The target is the HTH-type transcriptional regulator and antitoxin HigA from Halomonas.

Target sequence: MNALASIEDVKSVFRTVPFLTHIRTEQEYQDALALVDELIEDVDSNVALIERLSDVIEEWENTDPDFVEFNAGVAALDSVDMLKFLMEQRGLGIADLPEIGSKSLVSKILNRRGRELTRRHIEALSRRFGVSPALFFGTGG

Starting binder sequence: MSEEEKRDEIIDLLIEQVEYYEEQGKISKEFKDAIVDLLRAVREGADPEEIARKLFEARREAKRDLGPQARVTYAVVKHFVDAVEEAMRRR

Folding the sequences together gives this model.
Amino acid sequence: MNALASIEDVKSVFRTVPFLTHIRTEQEYQDALALVDELIEDVDSNVALIERLSDVIEEWENTDPDFVEFNAGVAALDSVDMLKFLMEQRGLGIADLPEIGSKSLVSKILNRRGRELTRRHIEALSRRFGVSPALFFGTGG
Amino acid sequence: MSEEEKRDEIIDLLIEQVEYYEEQGKISKEFKDAIVDLLRAVREGADPEEIARKLFEARREAKRDLGPQARVTYAVVKHFVDAVEEAMRRR
Repeated sequence: MNALASIEDVKSVFRTVPFLTHIRTEQEYQDALALVDELIEDVDSNVALIERLSDVIEEWENTDPDFVEFNAGVAALDSVDMLKFLMEQRGLGIADLPEIGSKSLVSKILNRRGRELTRRHIEALSRRFGVSPALFFGTGG
Repeated sequence: MSEEEKRDEIIDLLIEQVEYYEEQGKISKEFKDAIVDLLRAVREGADPEEIARKLFEARREAKRDLGPQARVTYAVVKHFVDAVEEAMRRR
């Protein structure tokens, strides 16, 4: 089979699945998600296609106004947000973190009023909650 | 306790938390189900592409939820999953 015959097969694929180049509409986005869901059933056979679809899906999500506020909110999360989540997970209040310090100090840290978690605080919290210290250094980047 | 046992304990705590949030109306059932499905796939050692797909599904459901609790929950779970995936590559 020569390269010209293979090129016609490639052109047919792009006509059939136009969002392989980039997603243009919400319907194409939903179609791309559905196609990935089907392809993941046989990852070894479909890895290159899954990777391409993942790229175009990510591009849509990063530039779609519907995701802009969500993505910005995720990128803005910090160590205080992570601490609040862990505290809520275990029903803890500001009096329940002696490894950080007084209720006043914990309150200032949680409300971002001039005091921040230190490396020593993060190490102690990591041990208490059984999580990696990396959880406290940022999410999303 | 082994790394896998510690991982699985954290997964159990996260699942319990999202079930509680859904019961309290802080997150939708659809988002909770997506997070639980993702965490179970991590527990079972699913391929990275399957994990990535389920993470995309969870982000989509978090967007539909529109609440701040879904946003934080998604970010915490994503960070955890990324850490697990990184640890497995180092083996």

Nothing here rests on measurement; all structures and all effects on binding are computed predictions.

## Variant 1: Y74R

The binder's Tyr74, in helix 4, rests against the target's Phe70. If we introduce Y74R, the prediction is looser binding than for the starting design, which remains the incumbent, the best design so far. The variant cannot be placed reliably on the target. A charged, flexible side chain is probably a poor substitute for a ring beside phenylalanine.

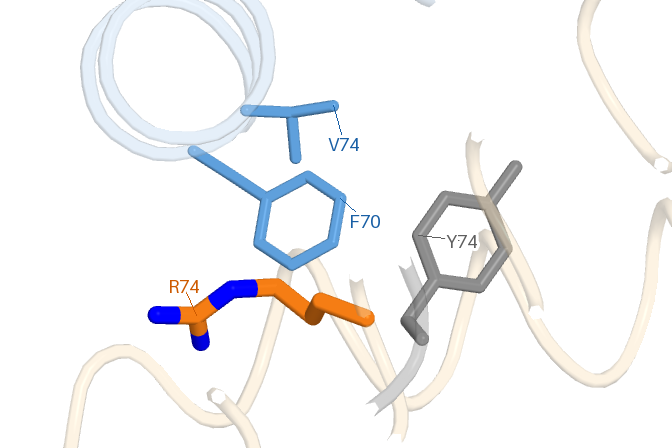
Y74R laid onto the earlier design's pose, with the old side chain gray, the new one orange, and target Phe70 and Val74 blue. In every panel, a dashed line is a polar contact in that particular model; the text counts only contacts that most of the models share.

## Variant 2: R71Y

Arg71, also in the binder's helix 4, touches target Phe70 and Gly73. After R71Y, the binder shows a large gain in predicted affinity and becomes the incumbent. Tyr71 keeps both partners and adds target Val74 and Leu77, while binder Phe56 and Leu66 pick up target Ile57 and Glu69, respectively. The flat ring likely covers the nonpolar patch around target Gly73 better than arginine does, without the cost of burying a charge.

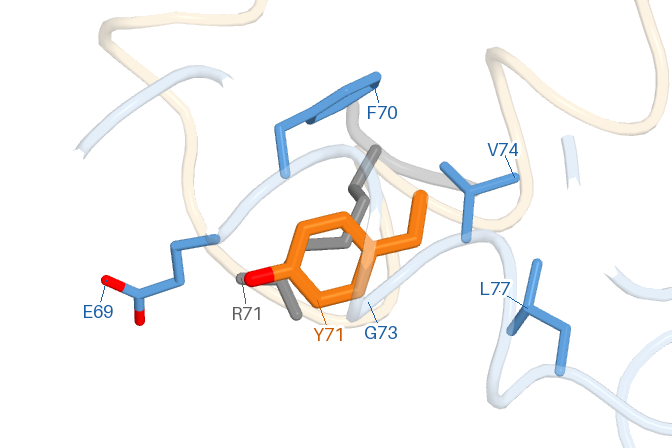
R71Y with target Glu69, Phe70, Gly73, Val74 and Leu77.

## Variant 3: R60F

This swap replaces Arg60 in the binder's helix 3, which meets target Leu33 in the starting complex. Predicted binding by the R60F variant trails that of the incumbent, and the swap is dropped. Phe60 lies against target Tyr29 and Gln30, but binder Phe56 loses target Glu61 and binder Arg59 loses target Phe67. Accommodating the rigid ring may unsettle these neighbours.

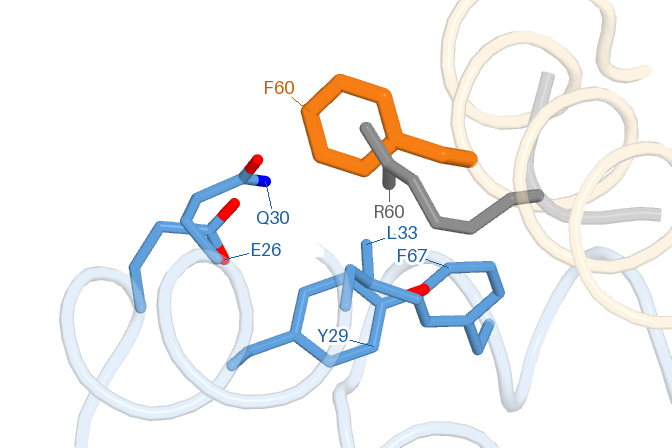
R60F with target Tyr29, Gln30, Leu33 and Phe67.

## Variant 4: L66V

Leu66, in a binder loop, touches target Glu69 and Phe70. If we introduce L66V, modelled binding holds about steady, and the incumbent stays. Val66 reaches only Glu69, while binder Arg59 loses target Phe67 and gains a hydrogen bond to target Asn62. A shorter nonpolar side chain appears adequate here.

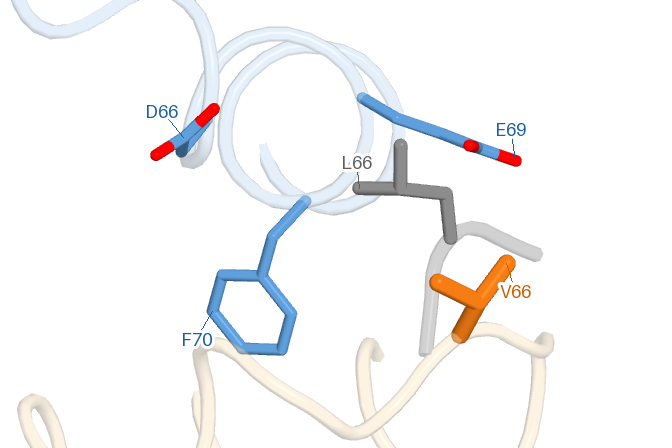
L66V with target Asp66, Glu69 and Phe70.

## Variant 5: K63F

Lys63, in the binder's helix 3, forms salt bridges with target Glu26 and Asp64 and lies along target Asp66 and Phe67. After K63F, the binder shows a large loss in predicted affinity, so the swap is discarded. No dependable bound arrangement emerges. Phenylalanine cannot pair with the acids, and its ring may be too bulky for a space that flexible lysine can thread through.

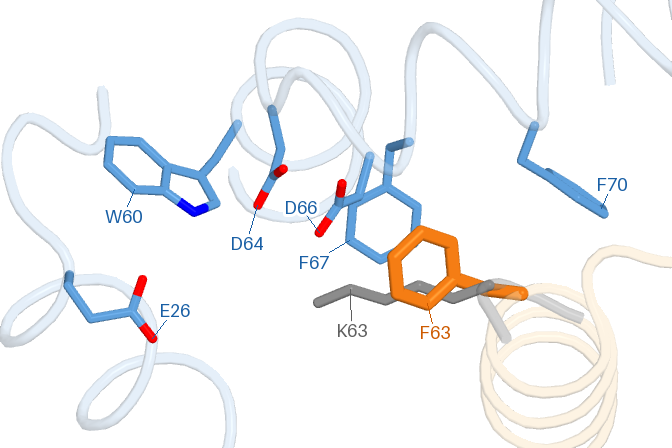
K63F with target Glu26, Trp60, Asp64, Asp66, Phe67 and Phe70.

## Variant 6: F56Y

Phe56, in the binder's helix 3, sits against target Leu33, Ile57 and Glu61. Computed binding by the F56Y variant resembles that of the incumbent, which is retained. Tyr56 keeps only Glu61, but binder Glu57 is no longer close to the like charge of target Asp37. Reduced repulsion may offset the reduced packing.

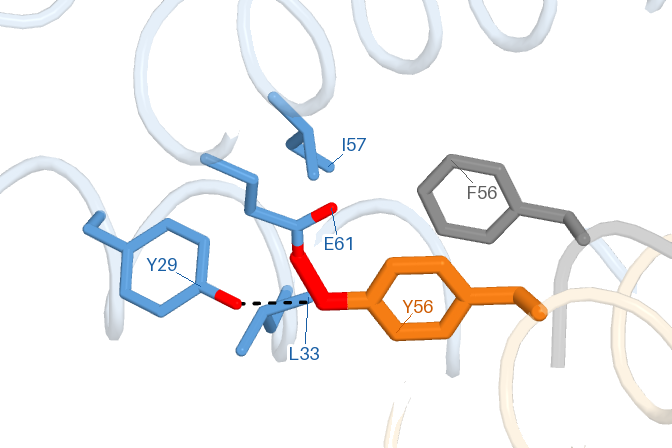
F56Y with target Tyr29, Leu33, Ile57 and Glu61.

## Variant 7: Y21F

Tyr21, in the binder's helix 1, leans on target Phe85 and hydrogen-bonds to target Glu88. If we introduce Y21F, the prediction is much looser binding, and tyrosine stays. Phe21 touches both residues but cannot make the hydrogen bond, and binder Phe56 and Tyr71 lose some packing farther away. Since only a hydroxyl is removed, its bond to Glu88 probably helps hold the binder in position.

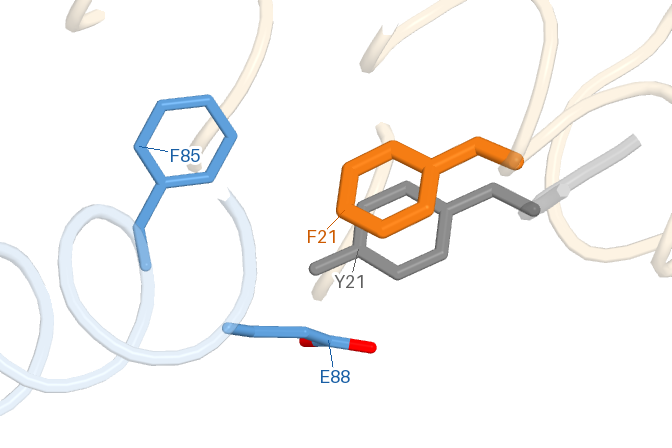
Y21F with target Phe85 and Glu88.

## Variant 8: H79Y

His79, in the binder's helix 4, contacts target Ala134 and Leu135. After H79Y, the binder shows rough parity in predicted affinity with the incumbent and does not replace it. Tyr79 meets target Val131, Ser132 and Leu135 and hydrogen-bonds to the Ser132 backbone, while binder Phe56 and Arg59 shed contacts. Either these changes cancel or the position contributes little.

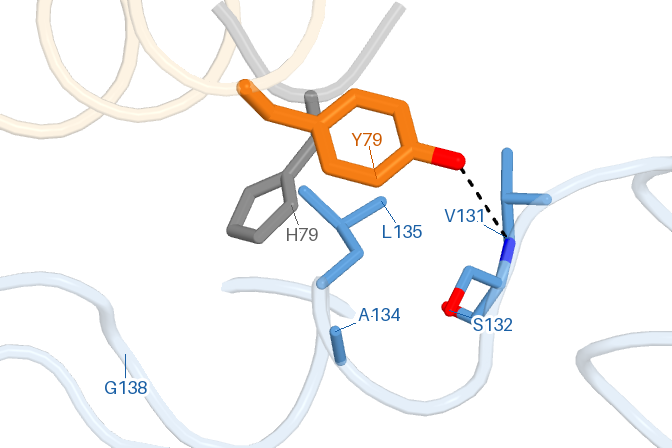
H79Y with target Val131, Ser132, Ala134 and Leu135.

## Variant 9: Y71S

The binder's Tyr71 spans target Phe70, Gly73, Val74 and Leu77. Predicted binding by the Y71S variant falls far behind that of the incumbent, so tyrosine is kept. The variant has no well-defined placement on the target. Serine offers a hydroxyl but has neither the reach nor the nonpolar surface of tyrosine, suggesting that the ring is what this patch rewards.

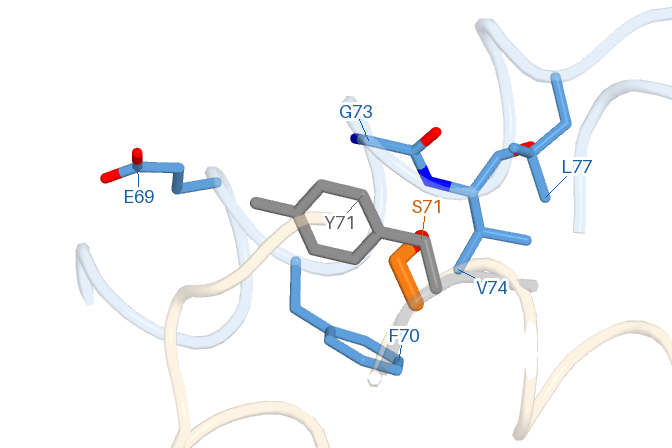
Y71S laid onto the earlier design's pose, with target Phe70, Gly73, Val74 and Leu77.

## Variant 10: Q17E

Gln17, in the binder's helix 1, nestles against target Phe85 and Gln89. If we introduce Q17E, much looser binding is predicted, and the swap is dropped. The modelled complex is too uncertain to assign contacts. Glutamate has nearly the same shape as glutamine, so the likely trouble is its charge, partly buried near target Glu88, along with the loss of the amide's hydrogen-bond donor.

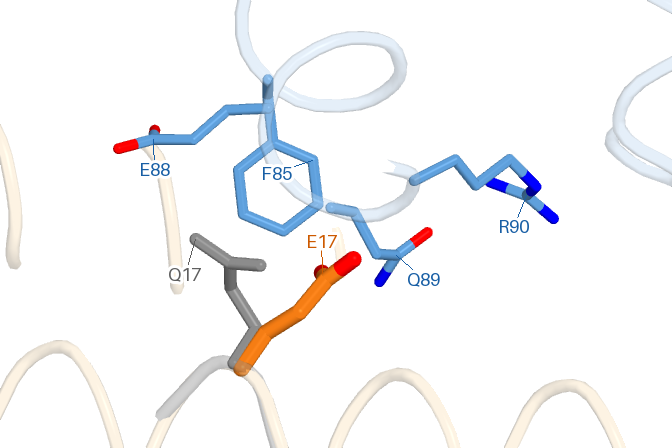
Q17E laid onto the earlier design's pose, with target Phe85, Glu88, Gln89 and Arg90.

## Variant 11: L13W

Leu13, a turn earlier in the binder's helix 1, touches target Gln89. After L13W, the binder shows a loss in predicted affinity, and the incumbent stands. Trp13 reaches target Phe85, Leu86 and Gln89 and hydrogen-bonds with Gln89, yet neighbouring binder Leu14 loses its hold on Phe85. The large indole may win its contacts at the expense of a better existing fit.

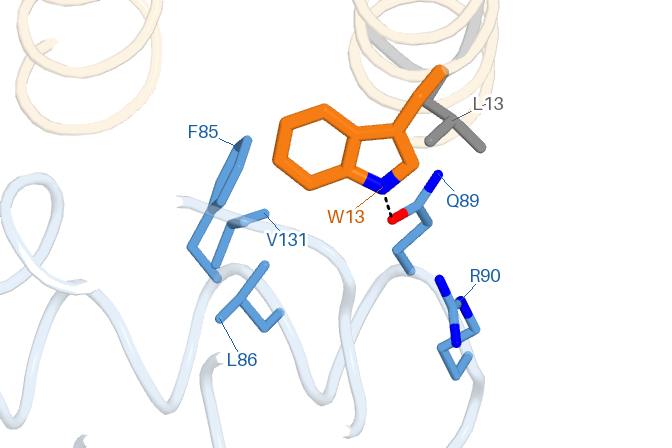
L13W, with the old binder laid onto the new pose, beside target Phe85, Leu86, Gln89 and Arg90.

## Variant 12: K63A

This swap trims the binder's Lys63, which pairs with target Glu26 and Asp64 and touches target Asp66 and Phe67. Predicted binding by the K63A variant surpasses that of the incumbent, and the swap is carried forward with R71Y. Ala63 sits against target Phe67 and Phe70. Binder Gln17 gains hydrogen bonds to target Gln89 and the Phe85 backbone, and binder Arg59 bonds to target Asn62. A methyl group seems to let the surfaces settle together, outweighing salt bridges that may be worth little in water.

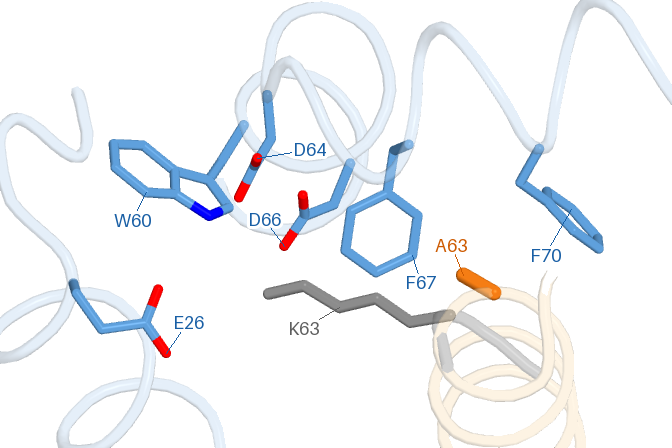
K63A with target Glu26, Asp64, Asp66, Phe67 and Phe70.

## Variant 13: A63I

The binder's Ala63 now faces target Phe67 and Phe70. If we introduce A63I, modelled binding is far looser, and alanine stays. Ile63 touches both rings and target Asp66, but binder Arg59 loses its hydrogen bonds to target Asn62 and Asn71. Taken with K63F, this points to limited room, where a branched or aromatic side chain wedges the surfaces apart.

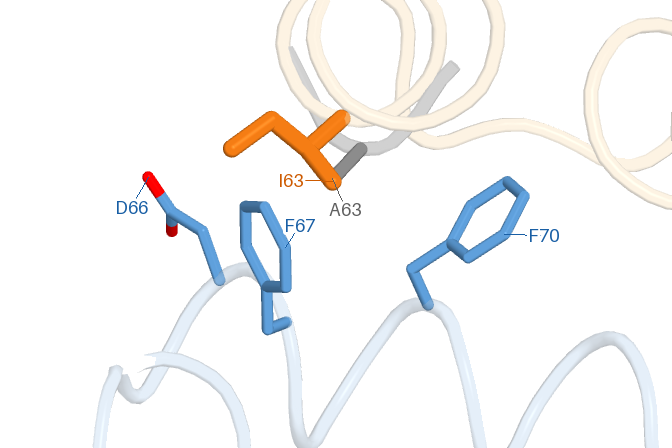
A63I with target Asp66, Phe67 and Phe70.

## Variant 14: E49Q+Y74M

Glu49, in the binder's helix 3, touches target Val43, Val47 and Ile50 and lies near the like charge of target Glu51; binder Tyr74 meets target Phe70. After E49Q+Y74M, the binder shows a loss in computed affinity, and neither swap is kept. Gln49 preserves the packing and hydrogen-bonds to Glu51, and Met74 still touches Phe70, but binder Gln17 loses its hydrogen bonds. Removal of the Tyr74 ring is a plausible cause, consistent with Y74R, though the two swaps cannot be separated.

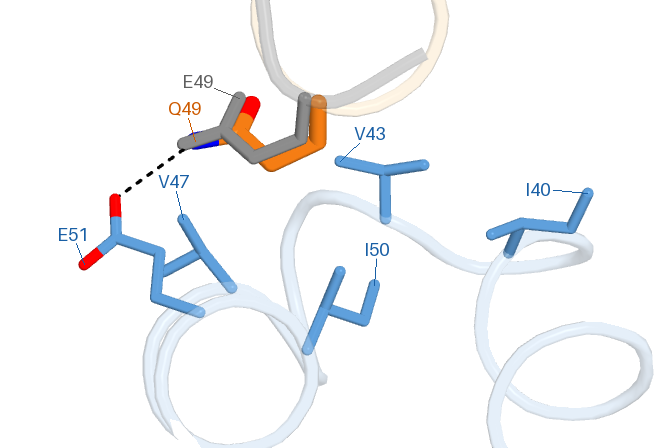
E49Q with target Val43, Val47, Ile50 and Glu51.

## Variant 15: Y20E+H79P

Tyr20, in the binder's helix 1, has no lasting contact with the target, while binder His79 touches target Ala134 and Leu135. Predicted binding by the Y20E+H79P variant resembles that of the incumbent, which stays. Glu20 likewise finds no regular partner, and Pro79 only grazes Leu135. Tolerance of proline, which usually disturbs a helix, suggests that little depends on this edge of the interface.

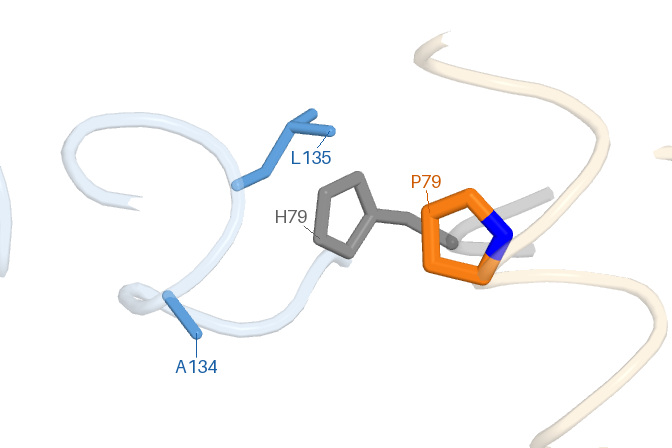
H79P with target Ala134 and Leu135.

## Variant 16: D47P+A70V

Asp47, in a binder loop, just brushes target Val43, and Ala70, in the binder's helix 4, has no consistent partner. If we introduce D47P+A70V, the prediction is much tighter binding, and both swaps enter the incumbent. Pro47 rests on target Val43, and binder Val70 reaches target Phe70. Binder Leu66 and Tyr71 also regain target Phe70 and Val74, respectively. Added nonpolar contact probably helps, and proline may stiffen the loop, but neither swap can be credited alone.

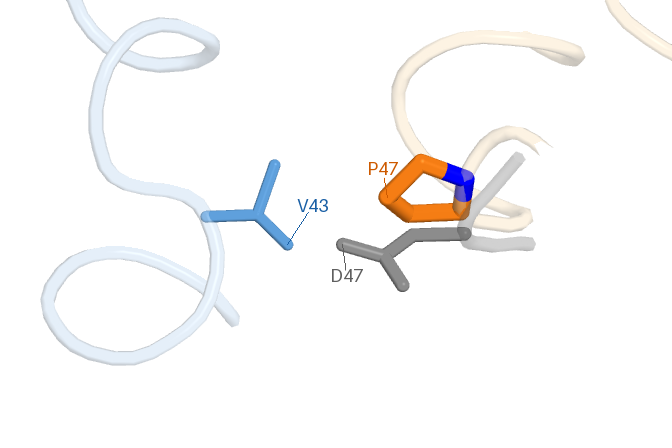
D47P with target Val43.

## Variant 17: L66G

The binder's loop residue Leu66 lies against target Glu69 and Phe70. After L66G, the binder shows a loss in predicted affinity, so leucine is retained. Gly66 makes no sustained contact, and binder Val70 also parts from target Phe70. Given that valine is tolerated earlier, the position seems to need some nonpolar bulk, and glycine may also make the loop too mobile.

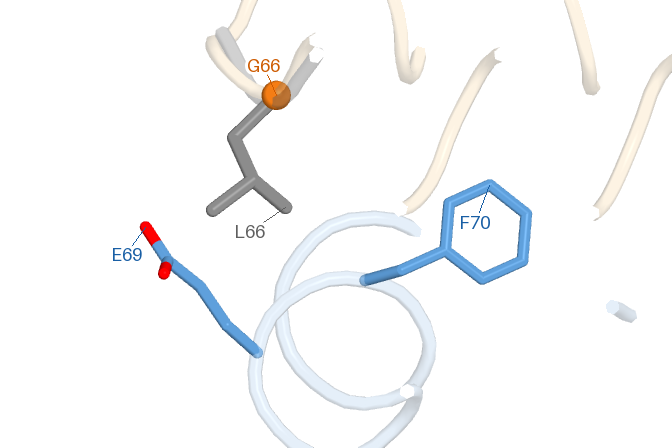
L66G with target Glu69 and Phe70.

## Variant 18: V72G+H79F

In the binder's helix 4, Val72 contacts target Phe85, and His79 contacts target Ser132, Ala134 and Leu135. Modelled binding by the V72G+H79F variant trails that of the incumbent, and both swaps are dropped. Phe79 keeps histidine's partners, whereas Gly72 only skims target Leu77, Met82 and Phe85. Because position 79 accepts other swaps, lost packing or a less stable helix at Gly72 is the likelier cause, although it is not tested alone.

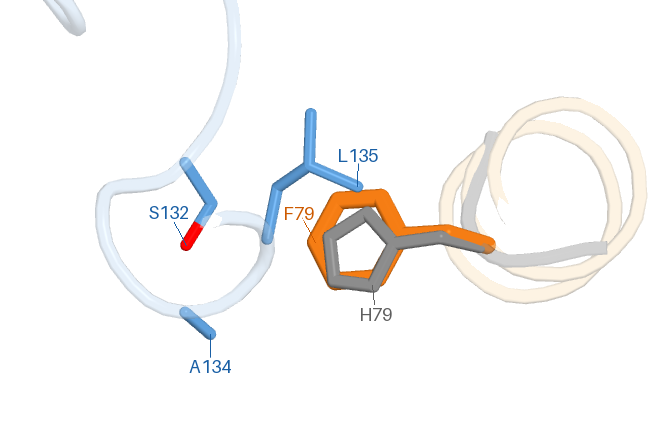
H79F with target Ser132, Ala134 and Leu135.

## What HigA wants from a binder

The best design overall is variant 16, which carries D47P+K63A+A70V+R71Y. It is predicted to bind far better than the starting design, and its interface is modelled with confidence.

Final binder sequence: MSEEEKRDEIIDLLIEQVEYYEEQGKISKEFKDAIVDLLRAVREGAPPEEIARKLFEARREAARDLGPQVYVTYAVVKHFVDAVEEAMRRR

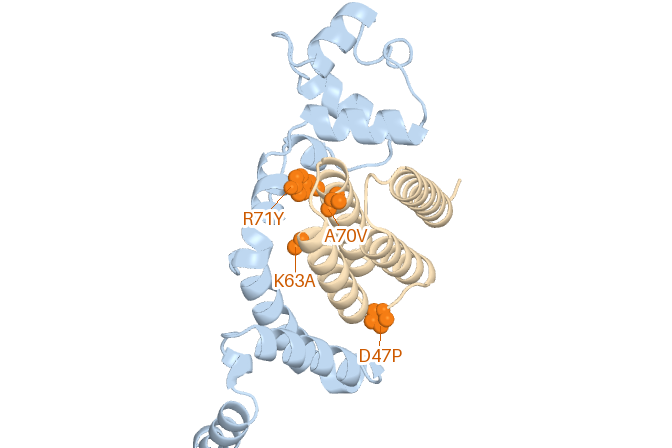
The whole final complex, with the target pale blue, the binder pale orange, and side chains that differ from the start as orange spheres.

The predictions favor a close nonpolar fit around target Phe70. On the binder, this means tyrosine at 71 reaching toward target Val74 and Leu77, tyrosine at 74, a small alanine at 63, and an aliphatic side chain such as leucine at 66. Binder Val70 joins this cluster and is favored as a pair with Pro47, which covers target Val43.

Around target Phe85, Glu88 and Gln89, the predictions favor packing combined with specific hydrogen bonds: a neutral amide at binder position 17 and a tyrosine hydroxyl at 21, supported by leucine at 13 and probably valine at 72. Binder position 79 is permissive, and 56 accepts phenylalanine or tyrosine.

The changes to avoid in the binder, on these predictions, are branched or aromatic bulk at 63, large rings at 13 and 60, a negative charge at 17, removal of the hydroxyl at 21, loss of the ring at 71 or 74, and glycine at 66 or, less certainly, at 72.